Designing a minibinder against a bacterial ribosomal subunit interface protein

The target is a ribosomal subunit interface protein from Alphaproteobacteria, possibly just one domain of it. Its site spans two helices and the neighbouring loops, with a hydrophobic patch bordered by charged side chains.

Target sequence: MQVILHNHDAVHGFESAQEFAEDVLGRALKGKSDKLTRVEIWISDENSHKGGADDKRCSMEAHPKGRKPVGVKNFAADIPAAIRGAATKLSHALEHELRK

Starting binder, 93 residues: NLLKEFIEALLNFMNNKSDLKSIKKILKKLAEKSKKARFIAEFALAAIEEEEEEEEEEEEEEEEEEERKRQRRRKRLQKFLKKALKDLEKAAQ

Predicted structure:
Amino acid sequence: MQVILHNHDAVHGFESAQEFAEDVLGRALKGKSDKLTRVEIWISDENSHKGGADDKRCSMEAHPKGRKPVGVKNFAADIPAAIRGAATKLSHALEHELRK
Amino acid sequence: NLLKEFIEALLNFMNNKSDLKSIKKILKKLAEKSKKARFIAEFALAAIEEEEEEEEEEEEEEEEEEERKRQRRRKRLQKFLKKALKDLEKAAQ
Repeated sequence: MQVILHNHDAVHGFESAQEFAEDVLGRALKGKSDKLTRVEIWISDENSHKGGADDKRCSMEAHPKGRKPVGVKNFAADIPAAIRGAATKLSHALEHELRK
Repeated sequence: NLLKEFIEALLNFMNNKSDLKSIKKILKKLAEKSKKARFIAEFALAAIEEEEEEEEEEEEEEEEEEERKRQRRRKRLQKFLKKALKDLEKAAQ
């Protein structure tokens, strides 16, 4: 399973973001990773929202072998939390999809 | 220079000469310097907190098994902190 981070704003923090995402997904997708070719990740500070809670976004798209991609989106107060929550949602969505 | 302090603290951690407390303190200071450093520091701090929570959940295991898990956690943190250093060096250029 390949983890691909698409994050233009994270060029200066790419190594940290990539390592964190790989670790989180490795834990969340344990037992499912052999059924996937890749997971694509987008992180962004979506909003210039004034003092908004949960203003960071993480989107993930998993690509199961021979099946349609599965996408999720999560918002949180910081980027690591957004990634963690997205990975949990992705694990749950993959559980459902892979049982079909 | 906070970057130099981070390097020294990381080397001490890798040599079993310090705990994570000093590294966490330096990371928090780095997060105040710029948006670039904050982005990097947030990932490192989150990784440390995750490993600390995992350690607390394993307190009732056999001594040998606990030691193996502790070494794995330590190795993961070292890898993560080296990545943070690489990003911080780029941000300082």

The binder faced the target with its third and fourth helices. All structures and binding effects here were predicted by computation, and none is an experimental result. Each variant was built on, and compared with, the best design up to that point, which I call the baseline.

The first variant combined F43Y, F80N and D87L, and predicted binding worsened sharply, with no reliable placement on the target. In the baseline, binder F43 lay among the target's S16, A17, F20, I79, P80 and I83, binder F80 rested on target E19 and F20, and binder D87 hydrogen bonded to target S16 and the backbone of E15 and S16. Adding a hydroxyl in a greasy pocket, shrinking a ring and removing a hydrogen bond acceptor could each have hurt.

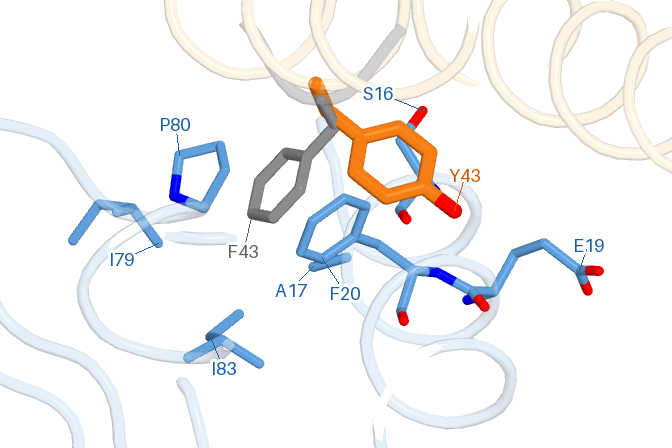
F43Y placed on the baseline's pose near target S16, A17, F20 and I79, with the old side chain gray, the new one orange and target residues blue. Throughout, dashed lines are the polar contacts of just the one model drawn; some don't hold up in repeat predictions, and the text doesn't count them.

Against the baseline, E42Q with F43H and D87A was predicted to bind far worse, again without a dependable pose. Binder E42 had touched target P80, and glutamine kept its size. The likelier costs were a polar histidine in the hydrophobic pocket and an alanine unable to hydrogen bond through its side chain.

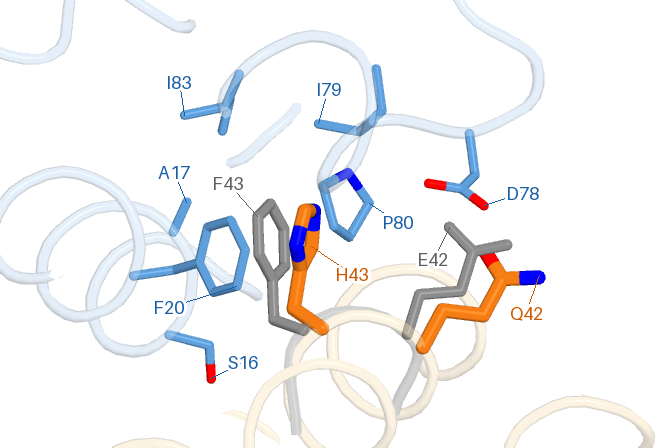
F43H and E42Q on the baseline's pose, near target F20, D78, I79 and P80.

With A46G, F80Y and D87N, engagement with the target likely faded a great deal, and the model could not settle on a complex. Binder A46 had sat against target F20 and P80. Glycine removed that methyl group and tends to loosen a helix, while asparagine at 87 gave up the charge that suits backbone NH groups. None of these effects was isolated.

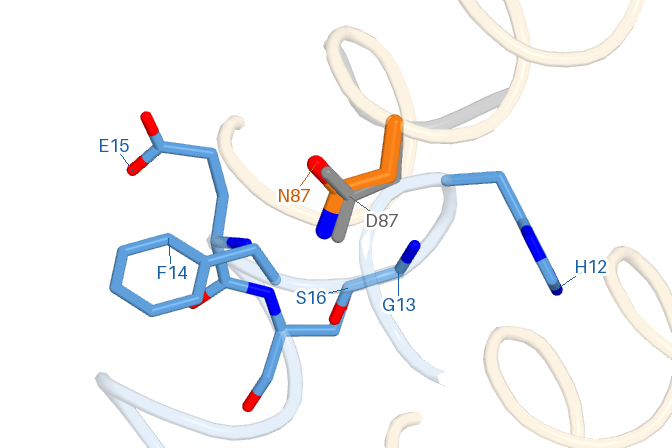
D87N on the baseline's pose, beside target G13, F14, E15 and S16.

Introduced together, I40E, A47G and F80T left predicted affinity badly compromised, with no trustworthy pose. Binder I40 had contacted target G13, A47 had only grazed target F20, and F80 had covered target E19 and F20. All three changes removed nonpolar surface, which plausibly left too little to cover that side of the site.

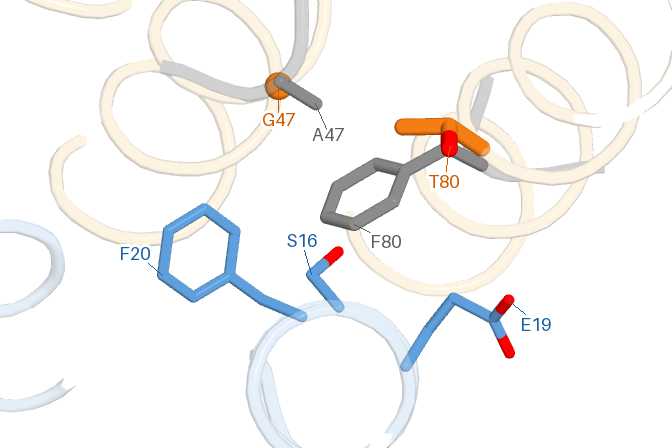
F80T and A47G on the baseline's pose, near target S16, E19 and F20.

What A46D did to modelled binding was weaken it greatly, and no convincing complex emerged. This change came alone, so the loss belonged to binder position 46. A carboxylate in the alanine's place against target F20 and P80 would probably have been partly buried, a cost that nearby target R84 apparently could not repay.

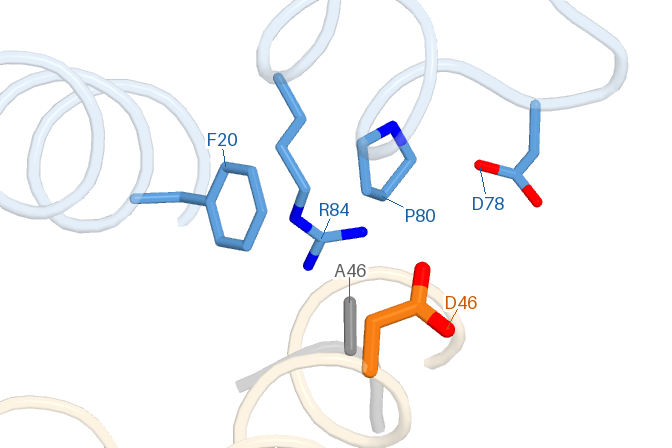
A46D on the baseline's pose, near target F20, D78, P80 and R84.

For K83A, the computation gave tighter binding. The binder's lysine had lain against target E15 and E19 and formed a salt bridge with E15, whereas alanine kept only a simple contact with E15. Elsewhere, binder R76 gained a salt bridge to target D23 and binder F80 reached D23 too, although binder E51 lost its bridge to target R27 and binder E50 came close to the like-charged D23. Perhaps the small side chain let the fourth helix seat better. K83A entered the baseline.

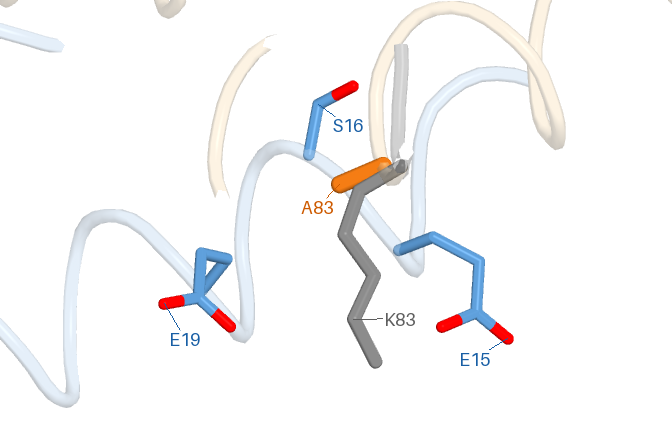
K83A with target E15, S16 and E19.

Next came E50H with D87Y, and predicted binding worsened. Histidine at binder position 50 exchanged a salt bridge with target R27 for contacts with D23, V24 and R27 and a hydrogen bond to the D23 backbone. Tyrosine at 87 gave up the hydrogen bonds to target E15 and S16, lying instead against H12 and F14 and bonding to the H12 backbone. The pose shifted, and the new contacts seemingly did not make up for the old ones.

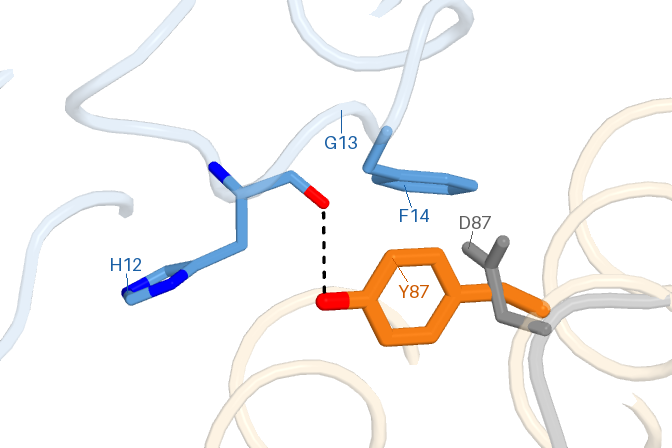
D87Y near target H12, G13 and F14, with the old binder laid onto the new pose.

Relative to the baseline, K36R with A46P was expected to bind much worse, and its position on the target was unresolved. Binder K36 had touched target H12, and arginine was a conservative replacement. Proline was the stronger suspect, since it would disrupt the third helix just where it crossed target F20 and P80.

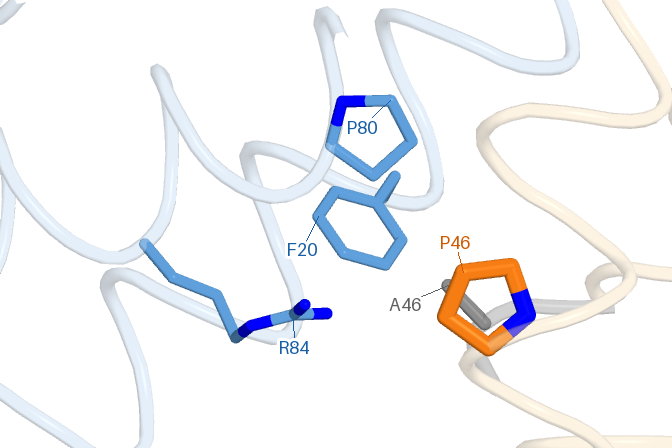
A46P on the baseline's pose, near target F20, P80 and R84.

The variant with F39L, E42Q and A46I likely engaged the target less well. Binder F39 had reached target A10, G13, I43, D45 and I79, but leucine met only F14 and I79. Glutamine at 42 merely brushed target D78 and P80, while isoleucine at 46 kept the contacts with F20 and P80. Target H12 also slipped away from binder K36, I40 and D87. Thinner coverage at 39 and 42 may explain the drop, though crowding at 46 could have contributed.

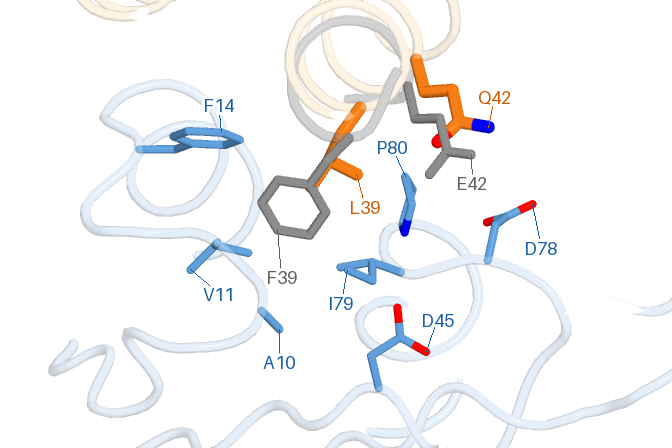
F39L and E42Q near target A10, F14, D78, I79 and P80.

On its own, E51A gave an improved predicted affinity. Neither the binder's glutamate, which had already lost its bridge to target R27, nor the alanine held a steady contact with the target, so the contacts did not explain the gain. Alanine may have stabilised the helix or reduced the charge of a very acidic stretch. E51A was carried forward.

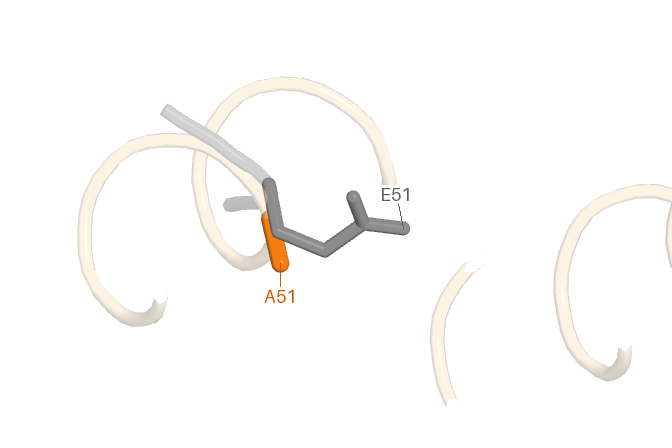
E51A, with no target residue close enough to be drawn.

The effect of R76N, A83T and D87N was to weaken computed binding severely, leaving no credible pose. Binder R76 had formed the salt bridge to target D23, which asparagine could not replace. Threonine put a branched side chain beside target E15, and asparagine again neutralised position 87. Any of them could have been responsible.

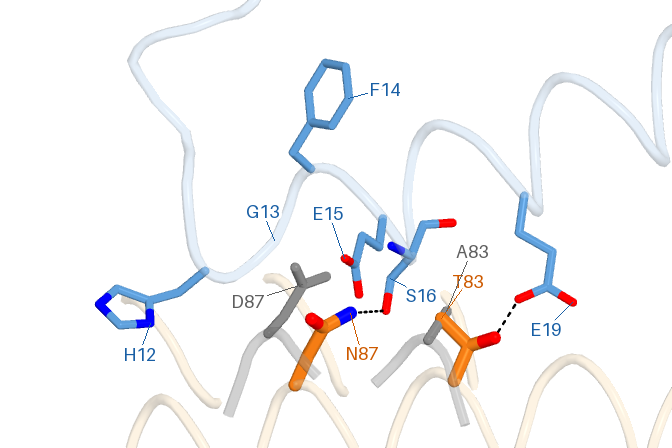
D87N and A83T in the binder, near target F14, E15, S16 and E19.

For F43V with A46M, the calculation gave much weaker binding. Valine at binder position 43 still touched target S16 and F20 but lost A17, I79 and P80, and methionine at 46 kept P80 but lost F20. Binder F39 picked up target A17 and P80, apparently without compensating. The pattern suggested an underfilled pocket, possibly made worse by a methionine too long for its place.

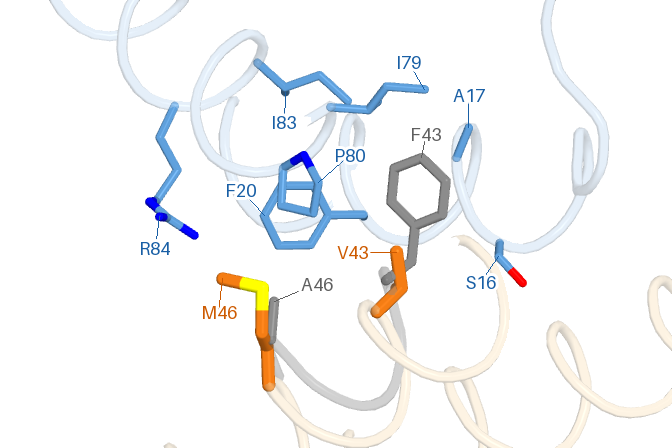
F43V and A46M near target A17, F20, I79 and P80.

After A83Y, predicted binding worsened. The binder's tyrosine touched target E19 as well as E15, binder K79 gained a salt bridge to E19, and binder F43 reached target I83. These added contacts did not account for the decline. Since alanine had now outperformed both lysine and tyrosine, I infer that this position favoured a small side chain.

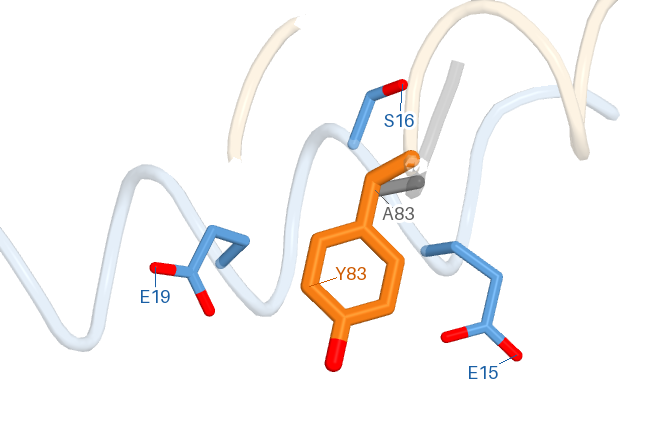
A83Y with target E15, S16 and E19.

Compared with the baseline, A46S with K79R was predicted to bind better. Serine at binder position 46 kept the contacts with target F20 and P80 and added hydrogen bonding to target R84. Binder K79 had simply rested on target E19, whereas arginine formed salt bridges with E19 and D23. A small, neutral hydroxyl plausibly suited the edge of the hydrophobic patch where aspartate had not, but the credit could not be divided. Both changes were kept.

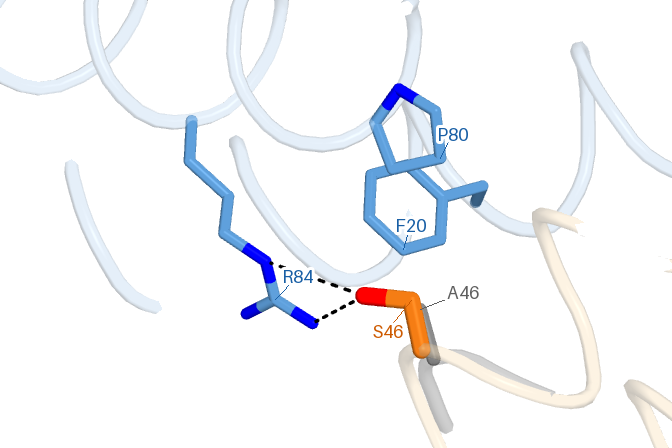
A46S with target F20, P80 and R84.

With D87M alone, engagement with the target likely fell off steeply, and no well-defined complex remained. Binder D87 had hydrogen bonded to target S16 and the backbone of E15 and S16, near the start of a target helix. Exposed backbone NH groups in such places favour a carboxylate, and methionine could not take over that capping role. This also fitted the losses in variants carrying leucine, alanine, asparagine or tyrosine there.

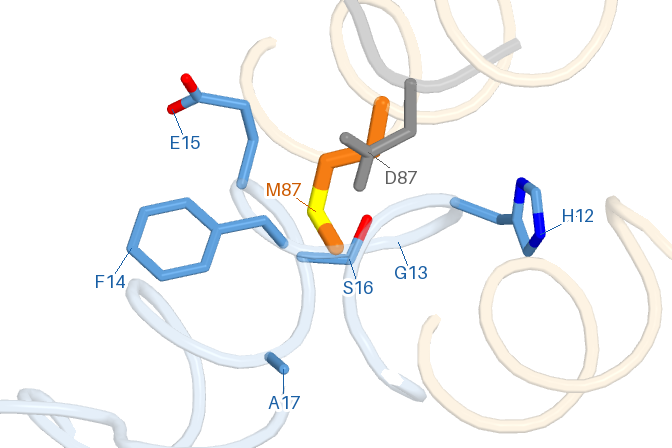
D87M on the baseline's pose, near target F14, E15, S16 and A17.

For E63G, F80I and A91L together, the prediction was tighter binding. Isoleucine at binder position 80 touched target E19, F20 and D23, just as phenylalanine had. Binder position 63, in a loop, and position 91, in the fourth helix, had no steady target contact before or after. Binder A83 gained contact with target E19, binder R76 moved away from the like-charged target R84, and binder R79 lost its bridge to D23. The contacts offered no clear cause, and all three changes were kept.

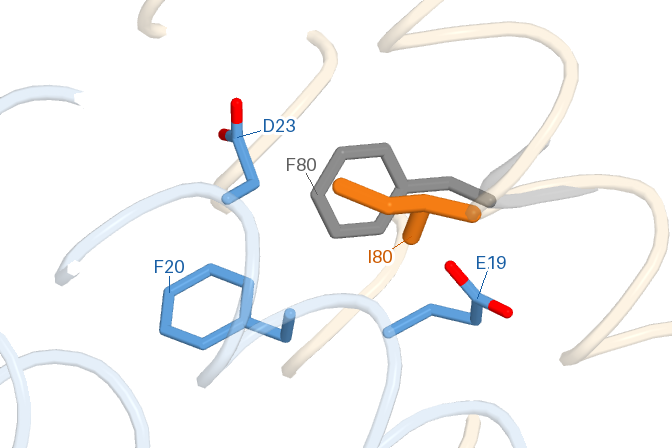
F80I with target E19, F20 and D23.

That variant was the best overall and was predicted to bind far better than the start, with a confidently modelled interface. It carried A46S, E51A, E63G, K79R, F80I, K83A and A91L.

Final sequence: NLLKEFIEALLNFMNNKSDLKSIKKILKKLAEKSKKARFIAEFALSAIEEAEEEEEEEEEEEGEEEERKRQRRRKRLQRILKAALKDLEKLAQ

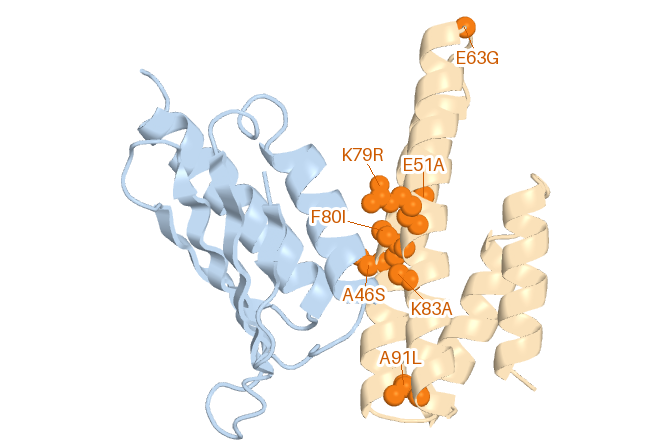
The final complex, with the target pale blue, the binder pale orange and side chains that differ from the start as orange spheres.

For this target, the predictions favoured a hydrophobic centre held beside a polar anchor. The centre was binder F43 against target A17, F20, I79, P80 and I83, flanked by F39 and by a sizeable nonpolar residue at 80, either isoleucine or phenylalanine. Every variant replacing F43 did much worse, though always alongside other changes. The anchor was binder D87 at target E15 and S16, where no replacement was favoured.

Binder position 46 suited a small, uncharged residue, with serine able to reach target R84, and position 83 suited alanine. Around the rim, the best model paired opposite charges: binder E50 and E54 with target R27, E50 also with R84, and binder R76, R79 and K90 with target D23, E19 and E22, and E15, respectively. The predictions argued against a carboxylate at 46, bulk at 83 and loss of the aspartate at 87, and less directly against proline or glycine at 46 and smaller or more polar residues at 43.